# Designing an antibody against 1-acyl-sn-glycerol-3-phosphate acyltransferase

The target, 1-acyl-sn-glycerol-3-phosphate acyltransferase from Vulcanimicrobiota bacterium: MTAIYRFGRGVCRLMLLPWRVRALGIERVPLHGPLIVAANHISYLDPPALGIYLPRMLHYMAKRELFAVPGLGAAIAAVGAYPVDRGGNPMAAIRRSVEVLREGKAIAIFPEGTRNFDGRAPIQSGVSLLASLARAPVVPACIVGSDRARRLARVTVVYGEPLLDACANGLAREDIEPFAQRVMAAIRALRAEAA

The starting antibody Fv, numbered sequentially along each chain: VH: QVQLQQSGAELARPGASVKLSCKASGYTLDDVYVQWLKQRPGQGLEWIGAIYLETGHTKFTQKFKDKATLTADKSSTTAYMQLSSLASEDSAVYYCAREDPIADDDFYWGQGTTLTVSS VL: QAVVTQESALTTSPGETVTLTCRSSTGAIGNGNFANWVQEKPDHLFTGLIGGTKNRFPGVPARFSGSLIGDKAALIITGAQTEDEAIYFCALLYLWTVVFGGGTKLTVL

Co-folded model of the target and the binder:
Amino acid sequence: MTAIYRFGRGVCRLMLLPWRVRALGIERVPLHGPLIVAANHISYLDPPALGIYLPRMLHYMAKRELFAVPGLGAAIAAVGAYPVDRGGNPMAAIRRSVEVLREGKAIAIFPEGTRNFDGRAPIQSGVSLLASLARAPVVPACIVGSDRARRLARVTVVYGEPLLDACANGLAREDIEPFAQRVMAAIRALRAEAA
Amino acid sequence: QVQLQQSGAELARPGASVKLSCKASGYTLDDVYVQWLKQRPGQGLEWIGAIYLETGHTKFTQKFKDKATLTADKSSTTAYMQLSSLASEDSAVYYCAREDPIADDDFYWGQGTTLTVSS
Amino acid sequence: QAVVTQESALTTSPGETVTLTCRSSTGAIGNGNFANWVQEKPDHLFTGLIGGTKNRFPGVPARFSGSLIGDKAALIITGAQTEDEAIYFCALLYLWTVVFGGGTKLTVL
Repeated sequence: MTAIYRFGRGVCRLMLLPWRVRALGIERVPLHGPLIVAANHISYLDPPALGIYLPRMLHYMAKRELFAVPGLGAAIAAVGAYPVDRGGNPMAAIRRSVEVLREGKAIAIFPEGTRNFDGRAPIQSGVSLLASLARAPVVPACIVGSDRARRLARVTVVYGEPLLDACANGLAREDIEPFAQRVMAAIRALRAEAA
Repeated sequence: QVQLQQSGAELARPGASVKLSCKASGYTLDDVYVQWLKQRPGQGLEWIGAIYLETGHTKFTQKFKDKATLTADKSSTTAYMQLSSLASEDSAVYYCAREDPIADDDFYWGQGTTLTVSS
Repeated sequence: QAVVTQESALTTSPGETVTLTCRSSTGAIGNGNFANWVQEKPDHLFTGLIGGTKNRFPGVPARFSGSLIGDKAALIITGAQTEDEAIYFCALLYLWTVVFGGGTKLTVL
């Protein structure tokens, strides 16, 4: 399992060489326990860029159906994907992600849910719910330069100071939406460190 | 199998400095932390800090931030801990351990280095 | 800063089940922190047993298991053997830090 992940990560590092990916703030990332890494998402390069220098195995949600496809299921599992059900209960993905977090693992969350080119996409409170239920820290991360990937612009990932609000007692219901807004604000503020 | 070889026993005087080494052998893994721990006679283990071999970044327990300096030589896969201003309470066995966060935080322990501080 | 508390000593017999516990001063274990269990045998031989509170490391005998009991972490040795006589440390892992307990000396008579 871990040898396959290391190999996959090495392959991703080689494939991303043209973009000279650099990571800042690696020392801010907690070494132990559940971890949510919350990042902006502009490009399909963003998920691999987020994880290739992180000193933890970073896990990603993937549709359960993909795991049944011959060869593909093994390949995405090797790079940290975990299956979630997209059937009519949106809480199923939350529960599966909480299970992954309770195993002491790090997961990637993109709080906007989709690429946010115009800044008007709704803020999803899923990051707050995951942090609360798993009592997990949230590390904001800003991915810079990936919107210009076809120009081979340098991609920089900046990890920020962890937000520990949920770690002791979870979040009160009235704090769910404000915490998600704080996560997004922290992600945006990190852009200045990539300059 | 990754193995850690620590430097040999040290005898030092109060006020001196000592530099302990921890060399990883076998398969080289650049994406790990080297942890440092202290065990005084008849006491439990005390975590000192960690260094990320790839970048040289460090974290310390507050107690040790002014006592210990962690460095690394990536080319030789060797981590170093320098202890300064030695005192009798620094007499202990010091361990390095490799933490592999991808393998569920299992620690791979070195054999320990005994430091004796006496006048 | 957390203080990790363990039994100072326990005695058992071969074939018996013994439970070692680990308590944190900061609250319940398993809510964002994890207990690892480490065995120390003579001549400072340290062996990791349990990580993530419940997960047995590769090569560790099946008689060792980890669990939560109330707000404590527990190391359960089902069918203790004479070679299990050792000092067992609970290590609480949280964020960047590792905090060890004082260790439990297990005697198997």

All structures and outcomes here are predictions from modeled interfaces, not measurements.

## The heavy and light loops

Heavy Y33F+D100N scored far below the starting design, the initial reference. Heavy Y33 had rested against target L31 and P55, while heavy D100 formed a salt bridge with target R6. The mutations removed a hydroxyl and a charge, but without a reliable pose, neither could be singled out.

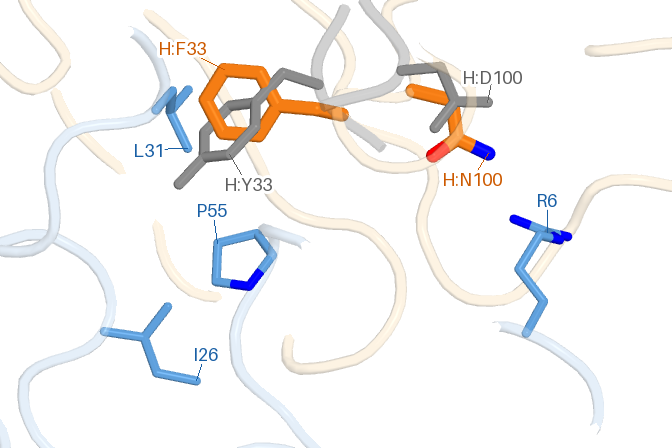
Heavy Y33F+D100N near target R6, L31 and P55, with old side chains gray, new ones orange and target residues blue. The close-ups each come from a single predicted structure, whose polar contacts are dashed; only those that persist from model to model count as bonds in the text.

Heavy D100W + light W96L also underperformed badly in silico and could not be placed confidently. Besides removing the salt-bridging acid, it shrank a CDR-L3 tryptophan that had covered target R28, V29, P30 and P162 and hydrogen-bonded to the target backbone.

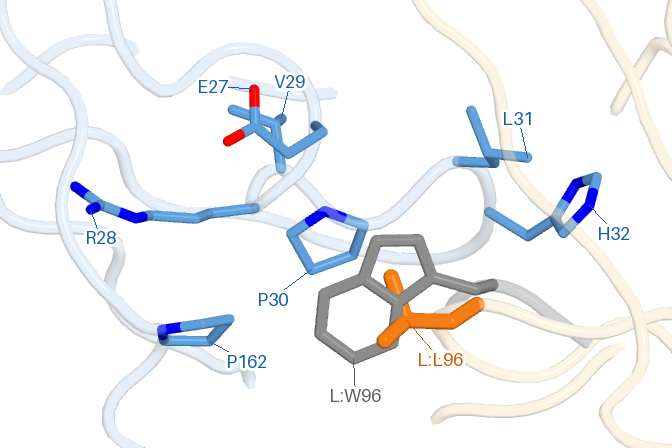
Light W96L beside target E27 to H32 and P162.

Heavy P101T + light F34H scored above the reference and replaced it. In CDR-H3, proline had only grazed target P55 and R56; threonine met L31 and hydrogen-bonded to the P55 backbone. Light H34 gave up most of phenylalanine's packing around target P34 and E103, so the threonine seemed the likelier source of the gain, though it was not tested alone.

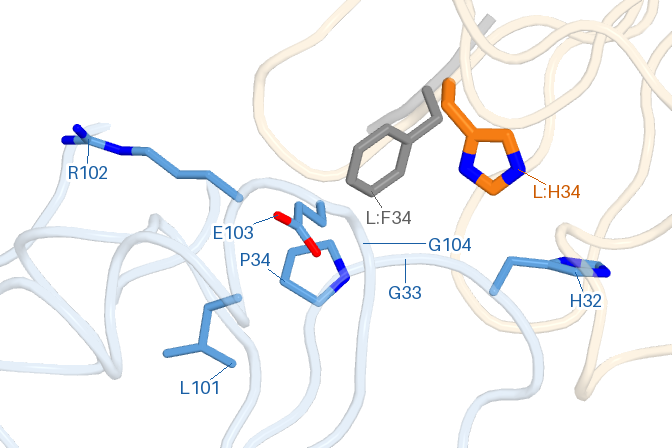
Light F34H near target H32 to P34 and L101 to G104.

With heavy Y33L+D100R, the score fell far below the new reference. An aromatic ring beside target L31 was removed, and the acid paired with target R6 became positive. No dependable pose emerged to separate those effects.

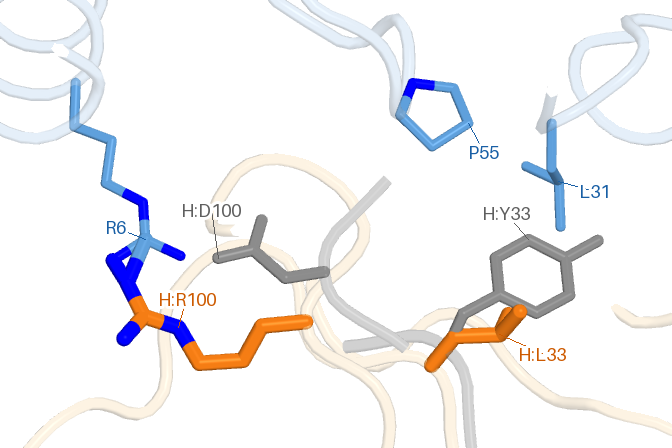
Heavy Y33L+D100R with target R6, L31 and P55.

## Heavy CDR-H3 and its neighbors

Heavy T101H+I102G underperformed in silico. Histidine touched target R56 but lost the bond to P55. Isoleucine had nestled among target T2, Y5, R6, R56 and M57, whereas glycine, lacking a side chain, only brushed M57. Either loss could have contributed.

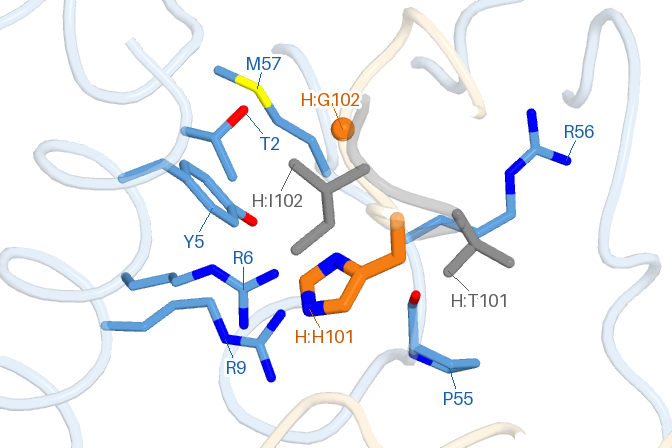
Heavy T101H+I102G among target T2, Y5, R6 and P55 to M57.

Heavy I102L + light G32W+L93T+L95Y scored far below the reference. These mutations reshaped the CDR-H3 hydrophobic contact, added bulk near target P34, and altered the leucines beside target H32 and P30. Crowding was plausible, but the pose was too uncertain to tell.

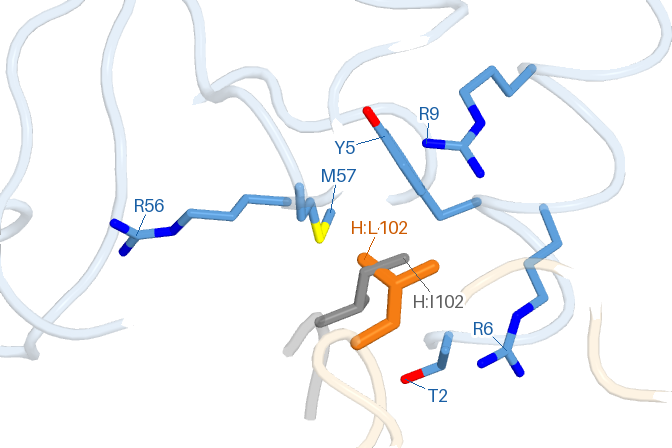
Heavy I102L near target T2, Y5, R6, R56 and M57.

Heavy Y33L+H57I+T101P + light L95M came in below the reference. Heavy L33 still touched target L31, heavy I57 added I26, and light M95 preserved leucine's contacts. Restoring proline, however, removed the bond to target P55, and light T97 lost its bond to target H32, suggesting that packing could not make up for these polar contacts.

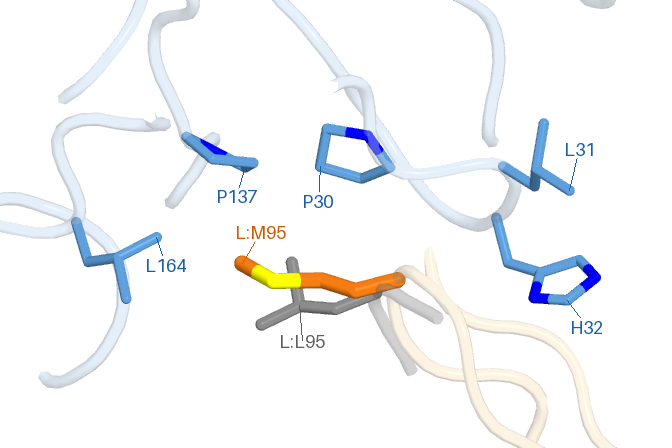
Light L95M beside target P30, L31, H32, P137 and L164.

Heavy R98E+T101F underperformed in silico too. It removed a positive charge near target R6, but the glutamate found no lasting partner. Phenylalanine lay against target R9, P55 and R56, lacking threonine's hydrogen bond and L31 contact.

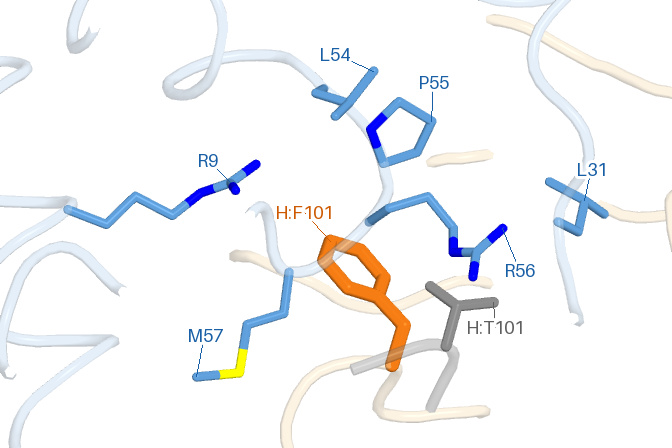
Heavy T101F near target R9, L31, P55 and R56.

Heavy D31A+T101I scored level with the reference, which stayed in place. Alanine gave up CDR-H1's salt bridges to target R9 and R13, and isoleucine traded the P55 hydrogen bond for packing against target L31, P55 and R56. That packing, or a new salt bridge from heavy D30 to target R6, may have compensated.

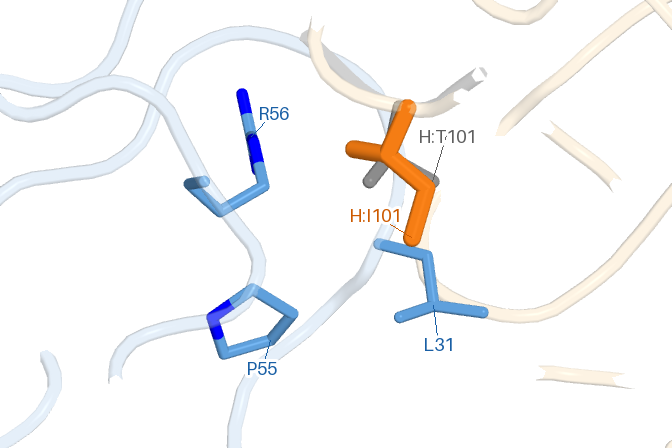
Heavy T101I with target L31, P55 and R56.

## The charged edge and light CDR-L3

Heavy D31W+E99K+D100N + light L95V landed far below the reference, with no trustworthy pose. Three acids that had engaged target R6, R9, R13 and H32 disappeared together, plausibly a poor match for so basic a surface. Valine also shortened the light-chain side chain facing target P30, P137 and L164.

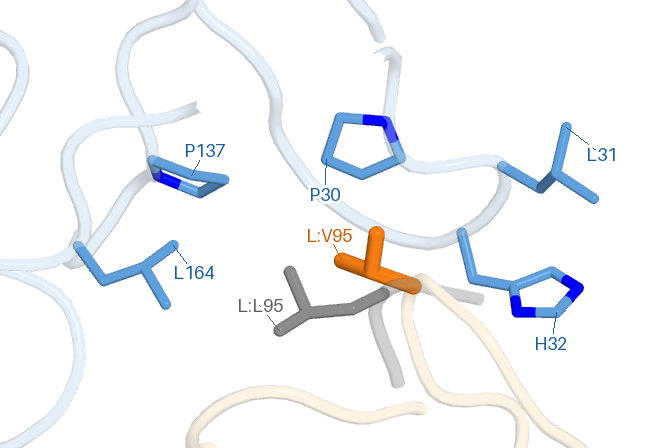
Light L95V laid onto the earlier design's pose, near target P30, P137 and L164.

Heavy D31Y+K59R+T101S + light L93I likewise underperformed severely in silico. It removed the acid facing target R9 and R13 and altered residues contacting target E27, P55 and H32. The placement was unreliable, leaving the cause unresolved.

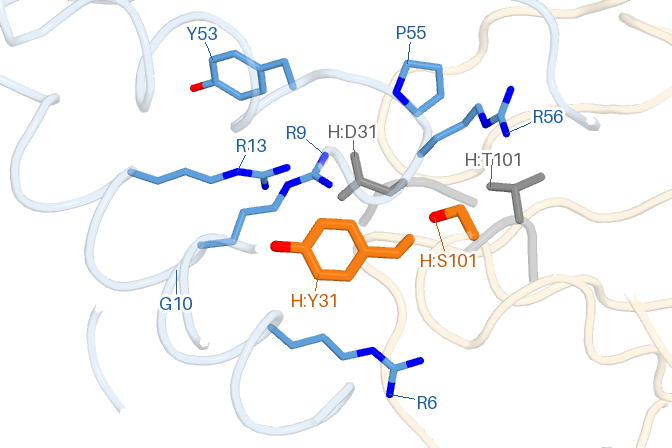
Heavy D31Y+T101S near target R6, R9, R13, P55 and R56.

Heavy T55Q + light Y94L+L95M+W96N outperformed the reference in silico and took its place. Heavy Q55 reached target I26, which threonine had not. Light L94 gained a backbone hydrogen bond to target H32, while light M95 lost one but kept its packing and its backbone pairing with L31 and H32. Light N96 exchanged tryptophan's broad coverage for a bond to the target L31 backbone. Heavy D31 also picked up target R6. A better fit along the target's loop may have helped, though no mutation was isolated.

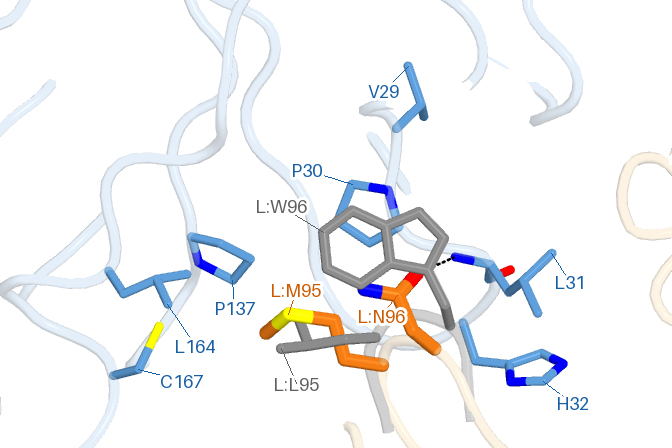
Light L95M+W96N along target V29 to H32, with P137 and L164.

## The arginine-rich helix and nearby loops

Heavy D100R+I102T scored about even with this reference and was not kept. Arginine lay against target R6 despite their like charges, threonine retained only R56 from isoleucine's contacts, and heavy D31 lost its bridges to target R6 and R13. The contacts did not explain why the score held.

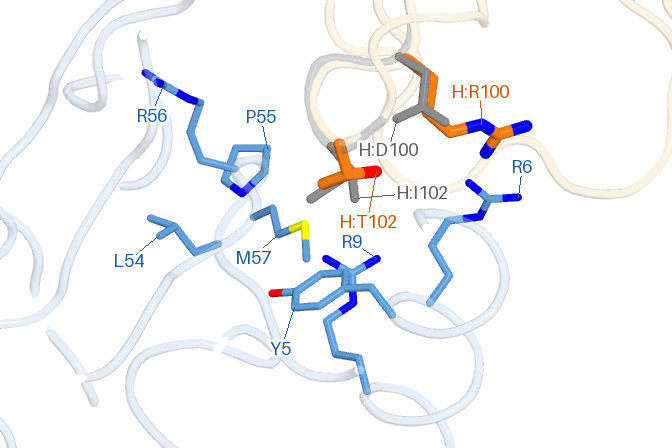
Heavy D100R+I102T near target Y5, R6, R9 and R56.

Heavy Y52S+T101V + light L93P+N96E scored far below the reference. Serine lost tyrosine's contact with target P55, and valine, lacking threonine's hydroxyl, touched R56 without bonding to P55. Light P93 still met target H32, but light E96 leaned on P30 instead of bonding to L31. Losing hold of both target loops probably hurt.

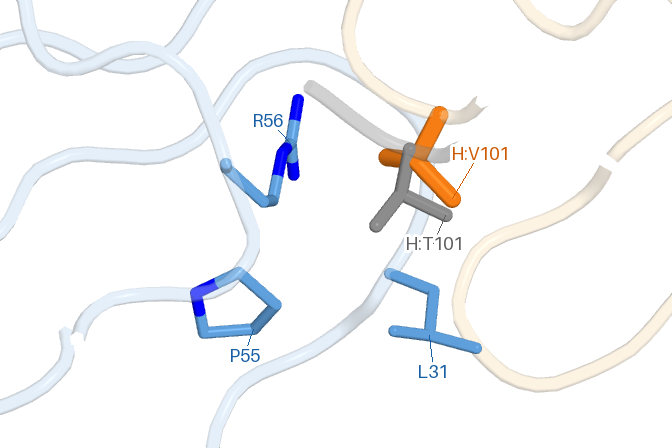
Heavy T101V beside target L31, P55 and R56.

Heavy H57Y + light G32V+L93I+N96L underperformed by a wide margin in silico. The pose shifted, although heavy Y57 and light I93 kept their predecessors' partners. Light V32 and L96 made new packing contacts but lost hydrogen bonds to the backbones of target R102 and L31, respectively, perhaps loosening the light chain's hold.

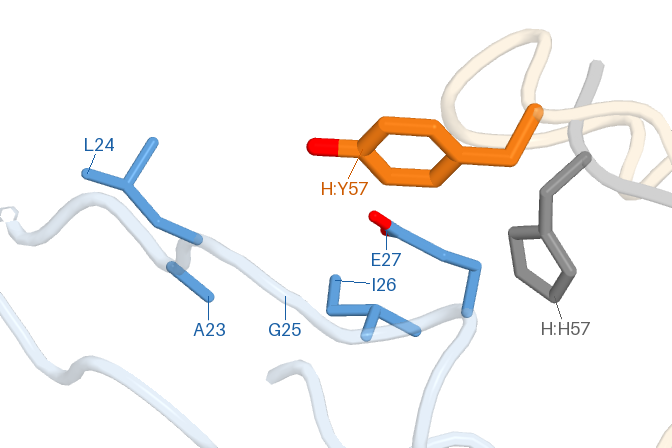
Heavy H57Y next to target A23 through E27.

Heavy E54D+I102V scored above the reference and was kept. Neither acid at heavy 54 held a steady contact. The smaller valine retained target Y5, R6, P55 and R56 and swapped M57 for R9, while light H34 gained a bond to the target R102 backbone. The antibody may have seated slightly differently, though either mutation could have been responsible.

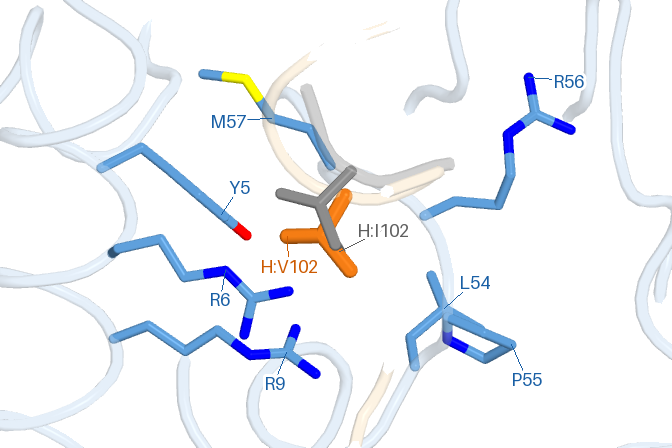
Heavy I102V among target Y5, R6, R9, P55 and R56.

## What this target wants

That variant was the best overall, scoring far above the start with a confidently predicted interface. It carried heavy E54D+T55Q+P101T+I102V and light F34H+Y94L+L95M+W96N.

Its sequence: VH: QVQLQQSGAELARPGASVKLSCKASGYTLDDVYVQWLKQRPGQGLEWIGAIYLDQGHTKFTQKFKDKATLTADKSSTTAYMQLSSLASEDSAVYYCAREDTVADDDFYWGQGTTLTVSS VL: QAVVTQESALTTSPGETVTLTCRSSTGAIGNGNHANWVQEKPDHLFTGLIGGTKNRFPGVPARFSGSLIGDKAALIITGAQTEDEAIYFCALLLMNTVVFGGGTKLTVL

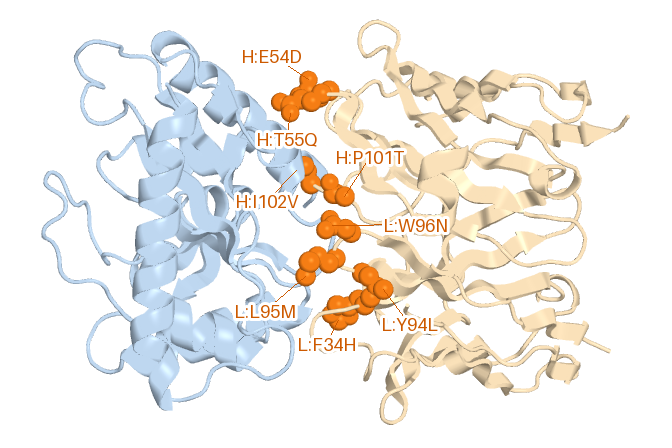
The final complex, with the target pale blue, the binder pale orange and side chains that differ from the start as orange spheres.

At the target's R6, R9 and R13 helix, the predictions favor acids at heavy 31 and 100, although each was replaced once without a net penalty. Between target Y5 and R56, they favor a compact, branched hydrophobe such as valine at heavy 102. Around target P55, they favor heavy Y52 for packing and heavy T101 for a backbone hydrogen bond, with isoleucine at 101 tolerated in one combination.

Along target P30 to H32, the favored arrangement has heavy Y33 against L31, heavy E99 bonding to H32, and light L94, M95 and N96 hydrogen-bonding to the loop. Light 95 suits methionine or leucine, reaching toward target P137 and L164. Glycine at light 32 allows backbone pairing with target R102.

Since every variant combined mutations, these preferences remain inferences. The predictions argue against stripping several acids at once, enlarging light G32, removing the heavy 102 side chain, or giving up several backbone hydrogen bonds together.